Student: We have two chains, each numbered sequentially. The target is a bacterial HicB-like antitoxin domain-containing protein: MKTVDAVADEIRFTTEWGGLIRYVFIPDPFVSEDVGHRVTRDEAISYVRENLERYRSEARAQHGDDSREKIVILARPSGEGGRSRLED
The binder to improve is a nanobody: QVQLVESGGGLVQAEGSLRLSCLVSGDISSNYILGWYRQAPGKQREFVARIYSNGYTSYADSVRGRFTISKDNSKKTLYLQMGSLQPEDTAVYYCRLLSDDDYWGQGTQVTVSS
What does the site look like?

Tutor: It mixes greasy and acidic surface. Target strands offer Phe25, Ile71 and Ile73, with Pro27 beside them. Asp9, Glu10, Asp28 and Glu69 bring negative charge, and a loop region running from Leu74 to Arg85 borders the patch. The nanobody reaches it mostly through its three binding loops, CDR1 to CDR3. Bear in mind that the structures, and the direction of every binding change, are computed predictions that no measurement has confirmed.

Student: Start in CDR1, where Asn31 packs on target Ile71 and hydrogen-bonds to its backbone. Is Asn31 to Tyr tolerated without loss of affinity, alongside Gly55 to Pro in CDR2, where Gly55 only grazes Ser84 and Leu86?

Tutor: No, predicted affinity is lost, and the start remains the running best. The new pose is too uncertain to read contacts from. Tyr may be too bulky for Asn31's place, but the pair can't be separated.

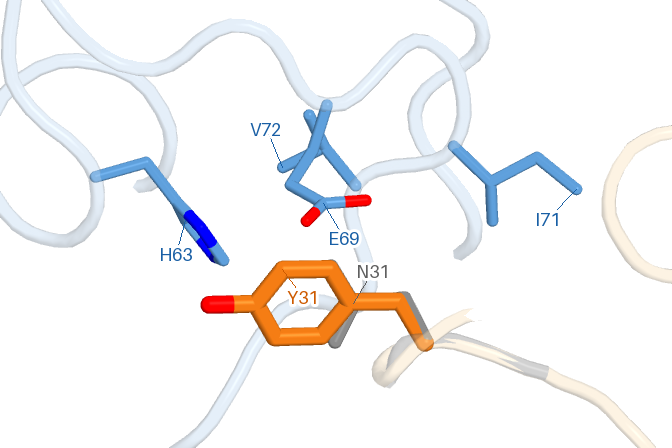
Asn31 to Tyr, laid onto the earlier design's pose, near target Glu69 and Ile71; old side chain gray, new one orange, target residues blue. In every panel, a dashed line is a polar contact in that particular model; the discussion ignores those that don't recur across predictions.

Student: Next, Arg96 in CDR3 forms a salt bridge with target Glu10, and Asn54 in CDR2 lightly touches Ile73, Leu74 and Ala75. Is binding enhanced by the Arg96 to Lys, Asn54 to Lys variant?

Tutor: No, it is predicted to be diminished, so this mutant is dropped. Its pose is also unreliable. Lys keeps the positive charge at 96, so charge alone doesn't explain the loss.

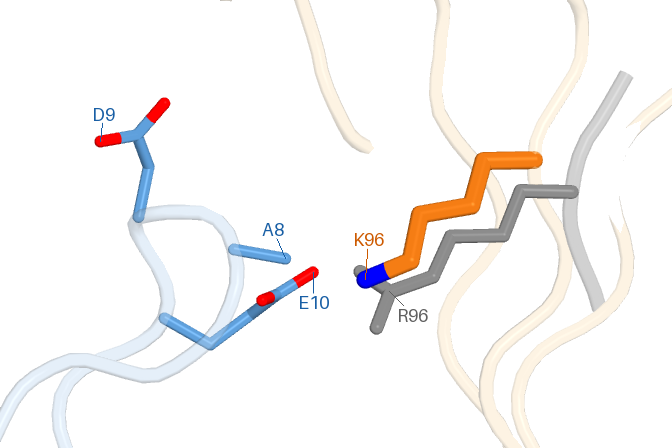
Arg96 to Lys, with target Ala8, Asp9 and Glu10.

Student: Arg50 in CDR2 bridges to target Asp9 and Asp28. Does Arg50 to Lys, made with Asp101 to Ser at a CDR3 position without steady contact, weaken or strengthen binding?

Tutor: It strengthens it, by prediction, and both mutations are carried forward. The pose shifts: Lys50 now pairs with Glu10 and Asp28, while Arg96 gives up its bridge to Glu10. Lys probably suits this acidic pocket. Ser101 still touches nothing steadily, though its share isn't isolated.

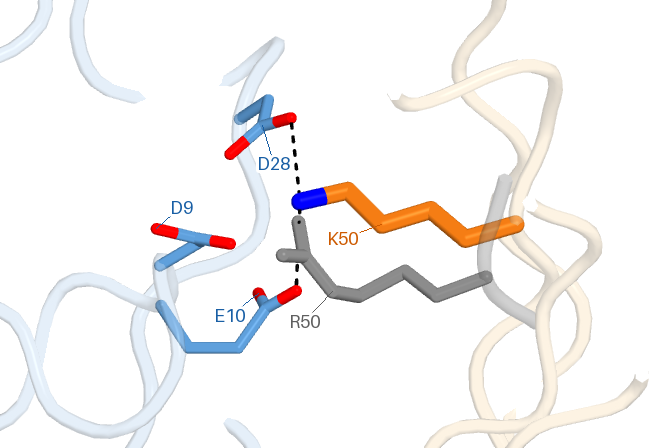
Arg50 to Lys, with target Asp9, Glu10 and Asp28.

Student: In the new running best, Leu98 of CDR3 packs on target Ala8 and Glu10. Should I prioritize Leu98 to Gly with Ser101 back to Asp when choosing which binders to make?

Tutor: There's no particular reason to; predicted binding is about the same, and the running best stays. Gly98 makes no steady contact, but Tyr37 and Lys50 gain hydrogen bonds to Asp9, which may offset the lost packing.

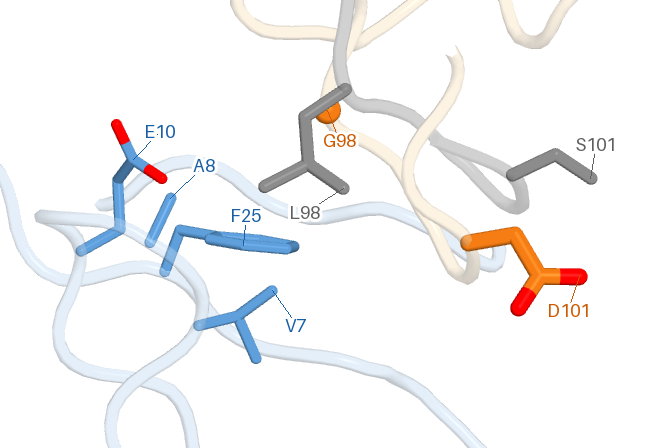
Leu98 to Gly and Ser101 to Asp, with target Val7, Ala8, Glu10 and Phe25.

Student: Now a single mutation in CDR3. Asp100 lies against target Ile71. Is Asp100 to Leu tolerated?

Tutor: Yes, and predicted affinity even improves, so Leu100 joins the running best. It packs on both Tyr23 and Ile71. The likely reason is simple: a greasy side chain suits that surface better than a charged one.

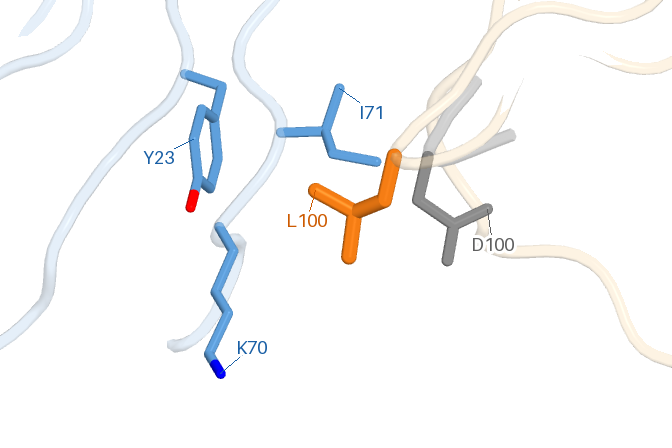
Asp100 to Leu, with target Tyr23, Lys70 and Ile71.

Student: Back to CDR1. Ser30 hydrogen-bonds to target Glu69; Asn31 does too, and also bonds to Ile71's backbone while packing on Ile71 and Ile73. Is binding enhanced by Ser30 to Glu with Asn31 to Leu?

Tutor: No, it is predicted to be strongly diminished, and the mutant is set aside. Leu31 still packs on both isoleucines, but the hydrogen bonds are gone. Glu30 has no steady contact, and its negative charge probably sits poorly near Glu69. Which mutation costs more is unknown.

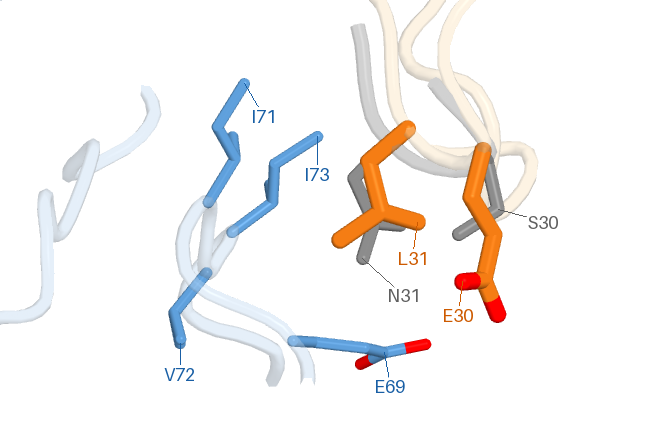
Ser30 to Glu and Asn31 to Leu, with target Glu69, Ile71, Val72 and Ile73.

Student: In CDR2, Tyr52 packs on target Pro27 and Ile73 and hydrogen-bonds to Glu10 and to Asp28's backbone. Thr57's own backbone bonds to Ser84. Does Tyr52 to His with Thr57 to Gly weaken or strengthen binding?

Tutor: It weakens it greatly, according to the prediction, so Tyr52 and Thr57 stay. No trustworthy pose shows the new contacts. His offers less aromatic surface than Tyr, which may contribute.

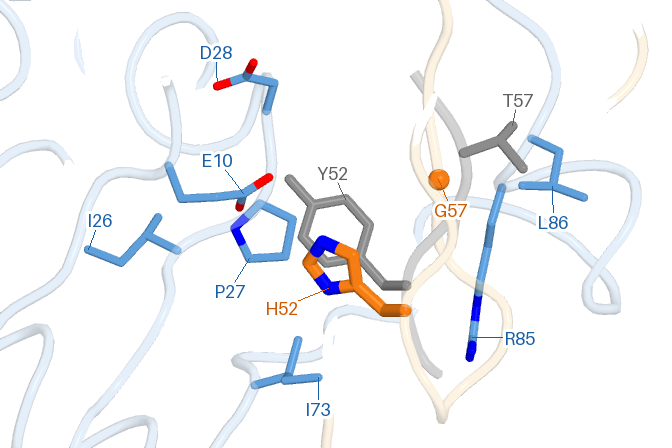
Tyr52 to His and Thr57 to Gly, with target Glu10, Pro27, Asp28 and Ile73.

Student: What about a larger ring? Should I prioritize Tyr52 to Trp, paired with Leu100 to Arg, which replaces the side chain on Tyr23 and Ile71?

Tutor: No, deprioritize it; binding is predicted to fall sharply, and the running best is kept. Trp52 packs on Ile26, Pro27 and Ile73 but loses Tyr's hydrogen bonds, and Arg100 merely brushes Glu69 and Ile71. Losing polar contacts at 52 and greasy ones at 100 could both hurt.

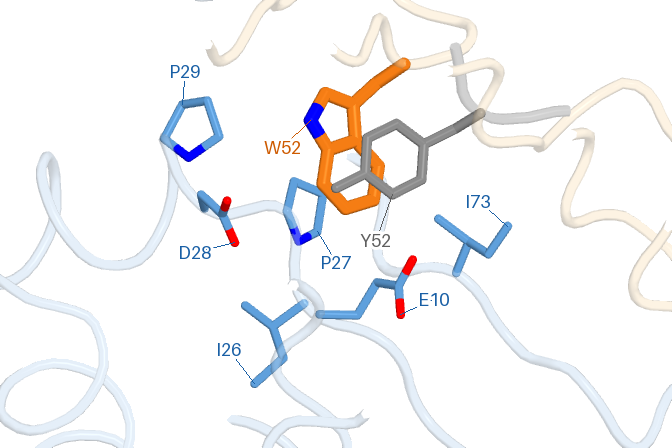
Tyr52 to Trp, with target Glu10, Ile26, Pro27, Asp28 and Ile73.

Student: Ile33 in CDR1 packs on target Glu10 and Phe25, and Tyr56 in CDR2 on Pro27 and Phe30. Are Ile33 to Thr and Tyr56 to Asn tolerated together?

Tutor: No, the predicted loss of affinity is large, and neither is kept. The pose can't be trusted, but both mutations swap greasy surface for smaller, more polar side chains, a plausible cause.

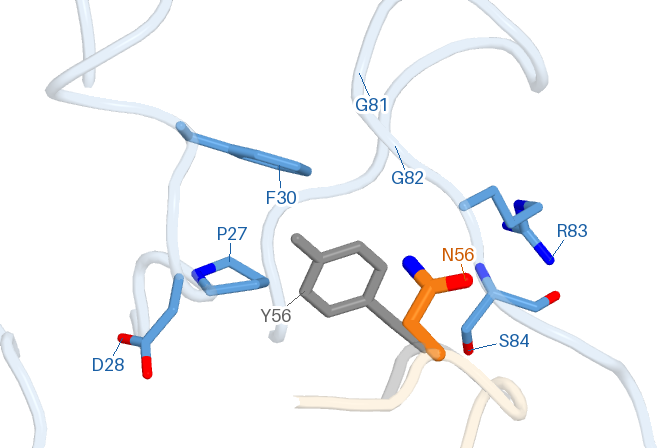
Tyr56 to Asn, laid onto the earlier design's pose, near target Pro27, Asp28 and Phe30.

Student: Ser99 in CDR3 only skims target Phe25 and Ile71. Is binding enhanced by Ser99 to Asp alone?

Tutor: No, it is essentially unaltered in the prediction, and Ser99 stays. Asp99 skims the same two residues, so a side chain with so little contact probably has little influence.

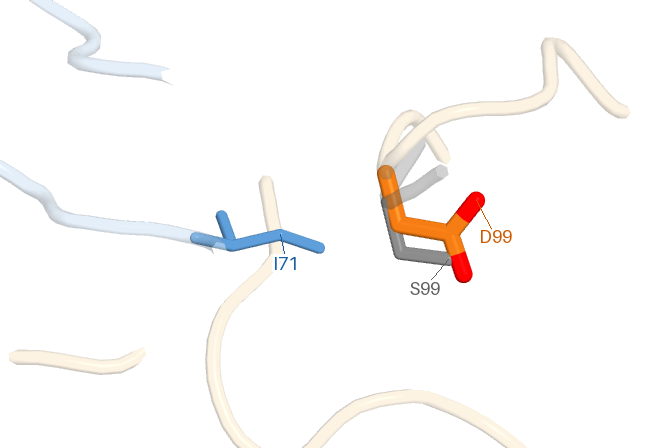
Ser99 to Asp, with target Ile71.

Student: Does Ser30 to Pro, which removes the residue bonded to target Glu69, weaken or strengthen binding when combined with Tyr56 to Asn?

Tutor: It weakens it, by prediction, so the running best holds. Pro30 rests on Glu69 without the hydrogen bond. Asn56 still reaches Pro27 and Phe30, and adds Gly82, but it lacks Tyr's aromatic ring. Either change might be responsible.

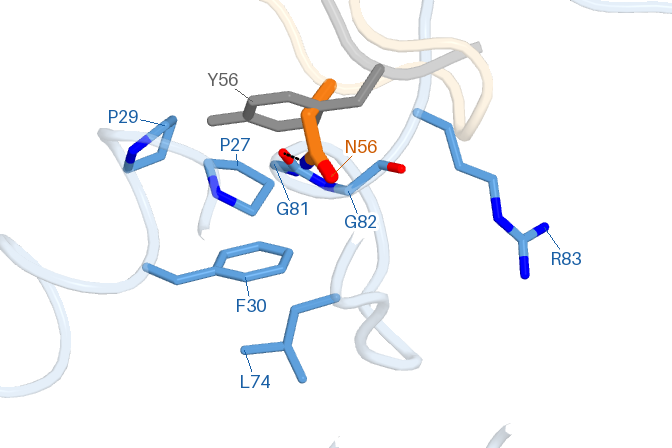
Tyr56 to Asn, with target Pro27, Phe30, Leu74 and Gly82.

Student: Staying in CDR2, Ser58 hydrogen-bonds to target Asp28, and Thr57's backbone bonds to Ser84. Should I prioritize Ser58 to Tyr with Thr57 to Lys?

Tutor: Yes, prioritize it; binding is predicted to rise, and both mutations are carried forward. Tyr58 packs on Pro27, Pro29 and Gly82 and hydrogen-bonds to Gly79's backbone, whereas Lys57 just grazes Gly82. The larger aromatic surface at 58 is the likelier source of the gain, though the two came together.

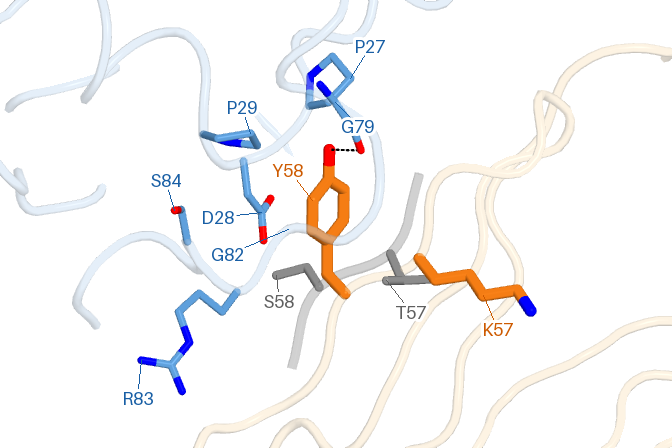
Ser58 to Tyr and Thr57 to Lys, with target Pro27, Pro29, Gly79 and Gly82.

Student: In this pose Tyr56 packs on target Pro27, Ala75, Gly79 and Glu80 and bonds to Arg76's backbone. Is Tyr56 to Leu tolerated, with Lys57 to Tyr beside it?

Tutor: No, affinity is predicted to be lost, and the mutant is rejected. Leu56 packs only on Phe30 and can't make a side-chain hydrogen bond. Tyr58 also loses its bond to Gly79's backbone. Tyr57, like Lys57, makes only slight contact.

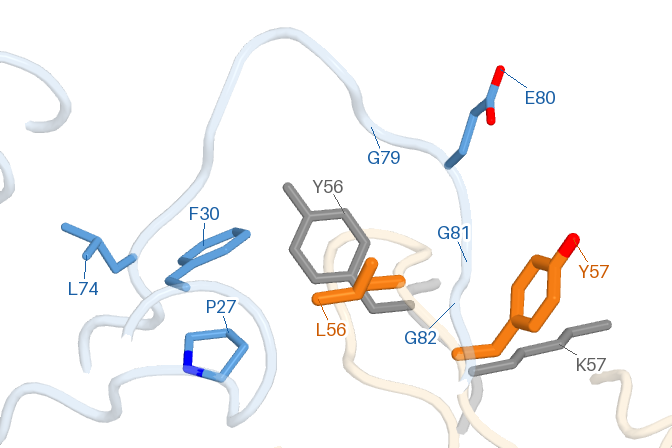
Tyr56 to Leu and Lys57 to Tyr, with target Pro27, Phe30, Gly79 and Glu80.

Student: Lys50 packs on target Glu10 and bridges to Glu10 and Asp28. Is binding enhanced by Lys50 to Tyr alone?

Tutor: No, it is predicted to be greatly diminished, so Lys50 remains. The new pose is unclear, but Tyr carries no positive charge to answer those acids, which likely explains the loss.

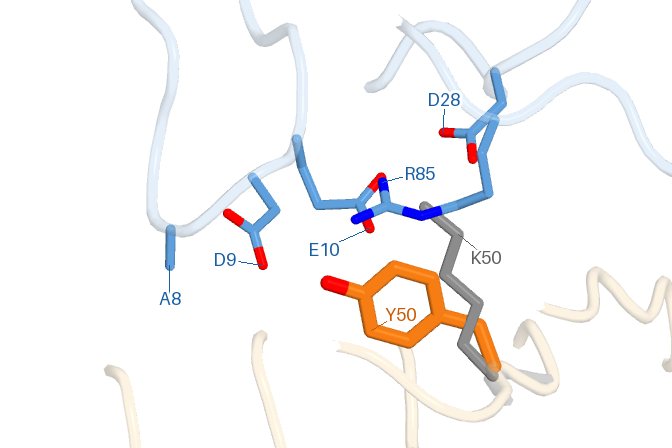
Lys50 to Tyr, laid onto the earlier design's pose, near target Asp9, Glu10 and Asp28.

Student: Does Tyr58 to Asp, replacing the ring on target Pro27, Pro29 and Gly82, weaken or strengthen binding when Ser99 to Asp comes along?

Tutor: It weakens it, the prediction says, and Tyr58 is retained. Asp58 gains a salt bridge with Arg85 but sits near Asp28, another negative charge, and keeps only Pro29 of the packing. Ser99 to Asp changed little by itself in an earlier background, so position 58 is the stronger suspect.

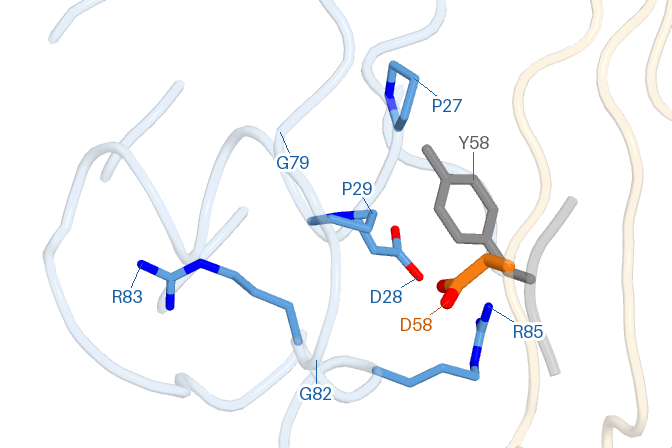
Tyr58 to Asp, with target Pro27, Asp28, Pro29 and Arg85.

Student: Should I prioritize Tyr56 to Leu again, this time with Ser99 to Val, where Ser99 lightly touches Arg12, Phe25 and Ile71?

Tutor: No, deprioritize it; binding is predicted to fall steeply, leaving the running best in place. Leu56 packs on Pro27 and Phe30 but again lacks the hydrogen bond to Arg76's backbone. Val99 still has only light contacts, so the loss at 56 seems the likelier cause.

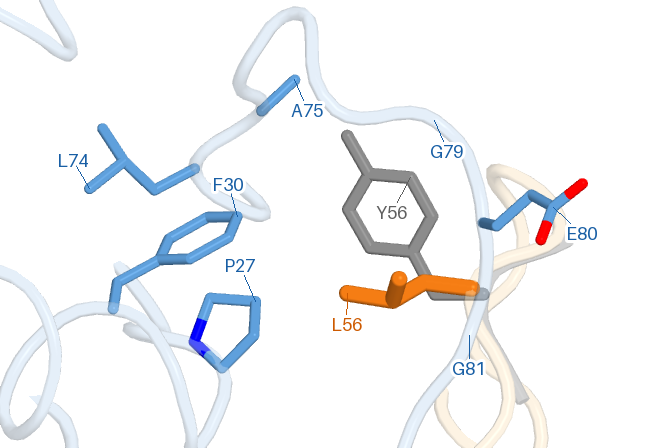
Tyr56 to Leu, with target Pro27, Phe30, Ala75 and Glu80.

Student: Leu100 packs on target Tyr23 and Ile71. Would the bigger, still greasy Leu100 to Trp be tolerated by itself?

Tutor: No, a large loss of affinity is predicted, and Leu100 stays. No dependable pose shows why. Trp's bulk may simply not fit.

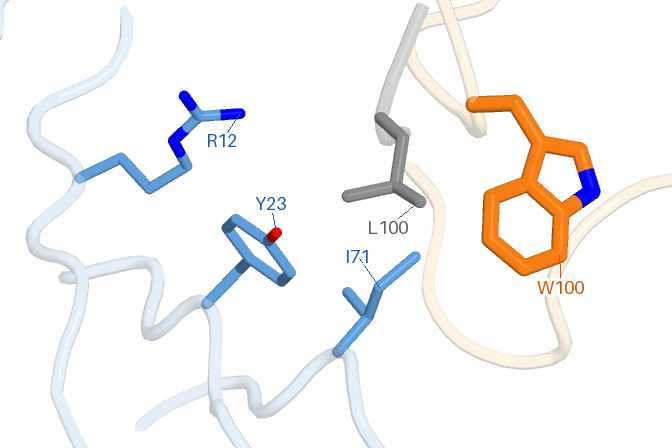
Leu100 to Trp, laid onto the earlier design's pose, near target Arg12, Tyr23 and Ile71.

Student: Is binding enhanced by Ile33 to Glu, facing target Glu10 and Phe25, with Lys57 to Asp at a lightly touching position?

Tutor: No, it is predicted to be far weaker, and both mutations are discarded. Glu33 still packs on Phe25 but puts a negative charge close to Glu10, a probable source of repulsion. Asp57 makes no steady contact, though its part isn't isolated.

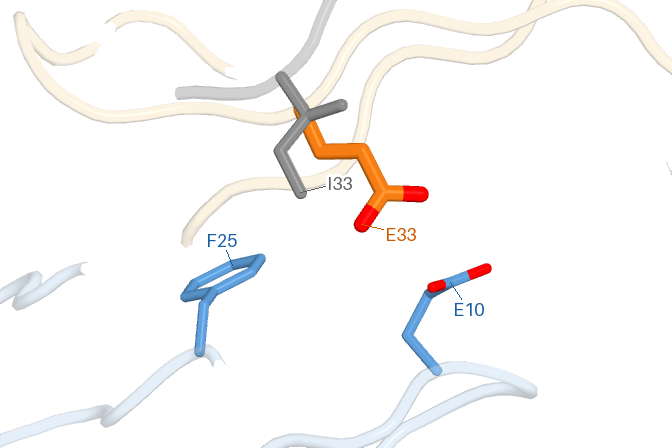
Ile33 to Glu, with target Glu10 and Phe25.

Student: Finally, does Asn31 to Tyr weaken or strengthen binding in this improved background, with Tyr59 to Val at a CDR2 position lacking steady contact?

Tutor: It weakens it severely, by prediction, so the running best stands. Tyr31 packs on Glu69 and Ile71, but Asn31's hydrogen bonds to Glu69 and Ile71's backbone disappear, a likely cost. Val59 just brushes Ser84.

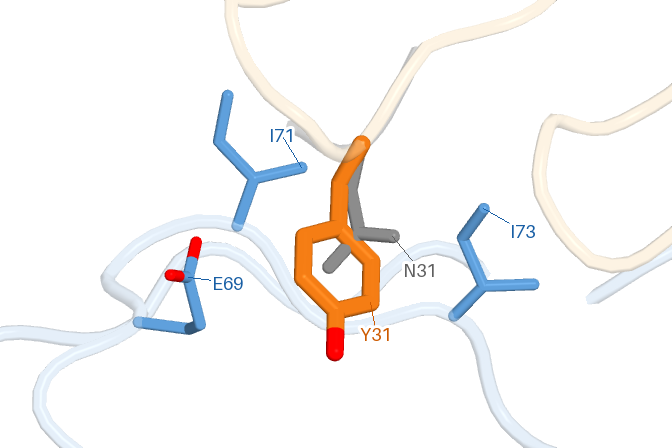
Asn31 to Tyr, with target Glu69, Ile71 and Ile73.

Student: So which design ends up best overall?

Tutor: The one carrying Arg50 to Lys, Thr57 to Lys, Ser58 to Tyr, Asp100 to Leu and Asp101 to Ser. It is predicted to bind far better than the start, with moderate confidence in its interface: QVQLVESGGGLVQAEGSLRLSCLVSGDISSNYILGWYRQAPGKQREFVAKIYSNGYKYYADSVRGRFTISKDNSKKTLYLQMGSLQPEDTAVYYCRLLSLSDYWGQGTQVTVSS

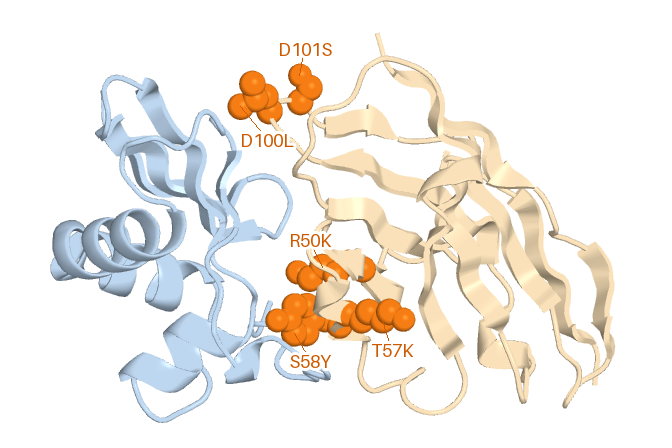
The whole final complex, target pale blue and binder pale orange, with the side chains that differ from the start as orange spheres.

Student: What does this target want from a binder?

Tutor: The predictions favor a positive charge at 50, where Lys meets Glu10 and Asp28; the uncharged Tyr fails there. They favor Leu at 100 against Tyr23 and Ile71, since Asp is weaker and Trp far weaker. Those single mutations give the clearest lessons.

The rest rests on paired mutations, so hold it more loosely. Tyr looks best at 52 and 56, where a ring and a hydrogen-bonding group work together, and at 58, where it covers Pro27 and Pro29. Asn at 31 seems valued for its hydrogen bonds, and Ile at 33 for greasy contact with Phe25.

Avoid adding negative charge near Glu10, Asp28 or Glu69, and don't assume a bigger side chain fills space better. Position 99 accepts Asp with little change, so the predictions give little reason to spend effort there.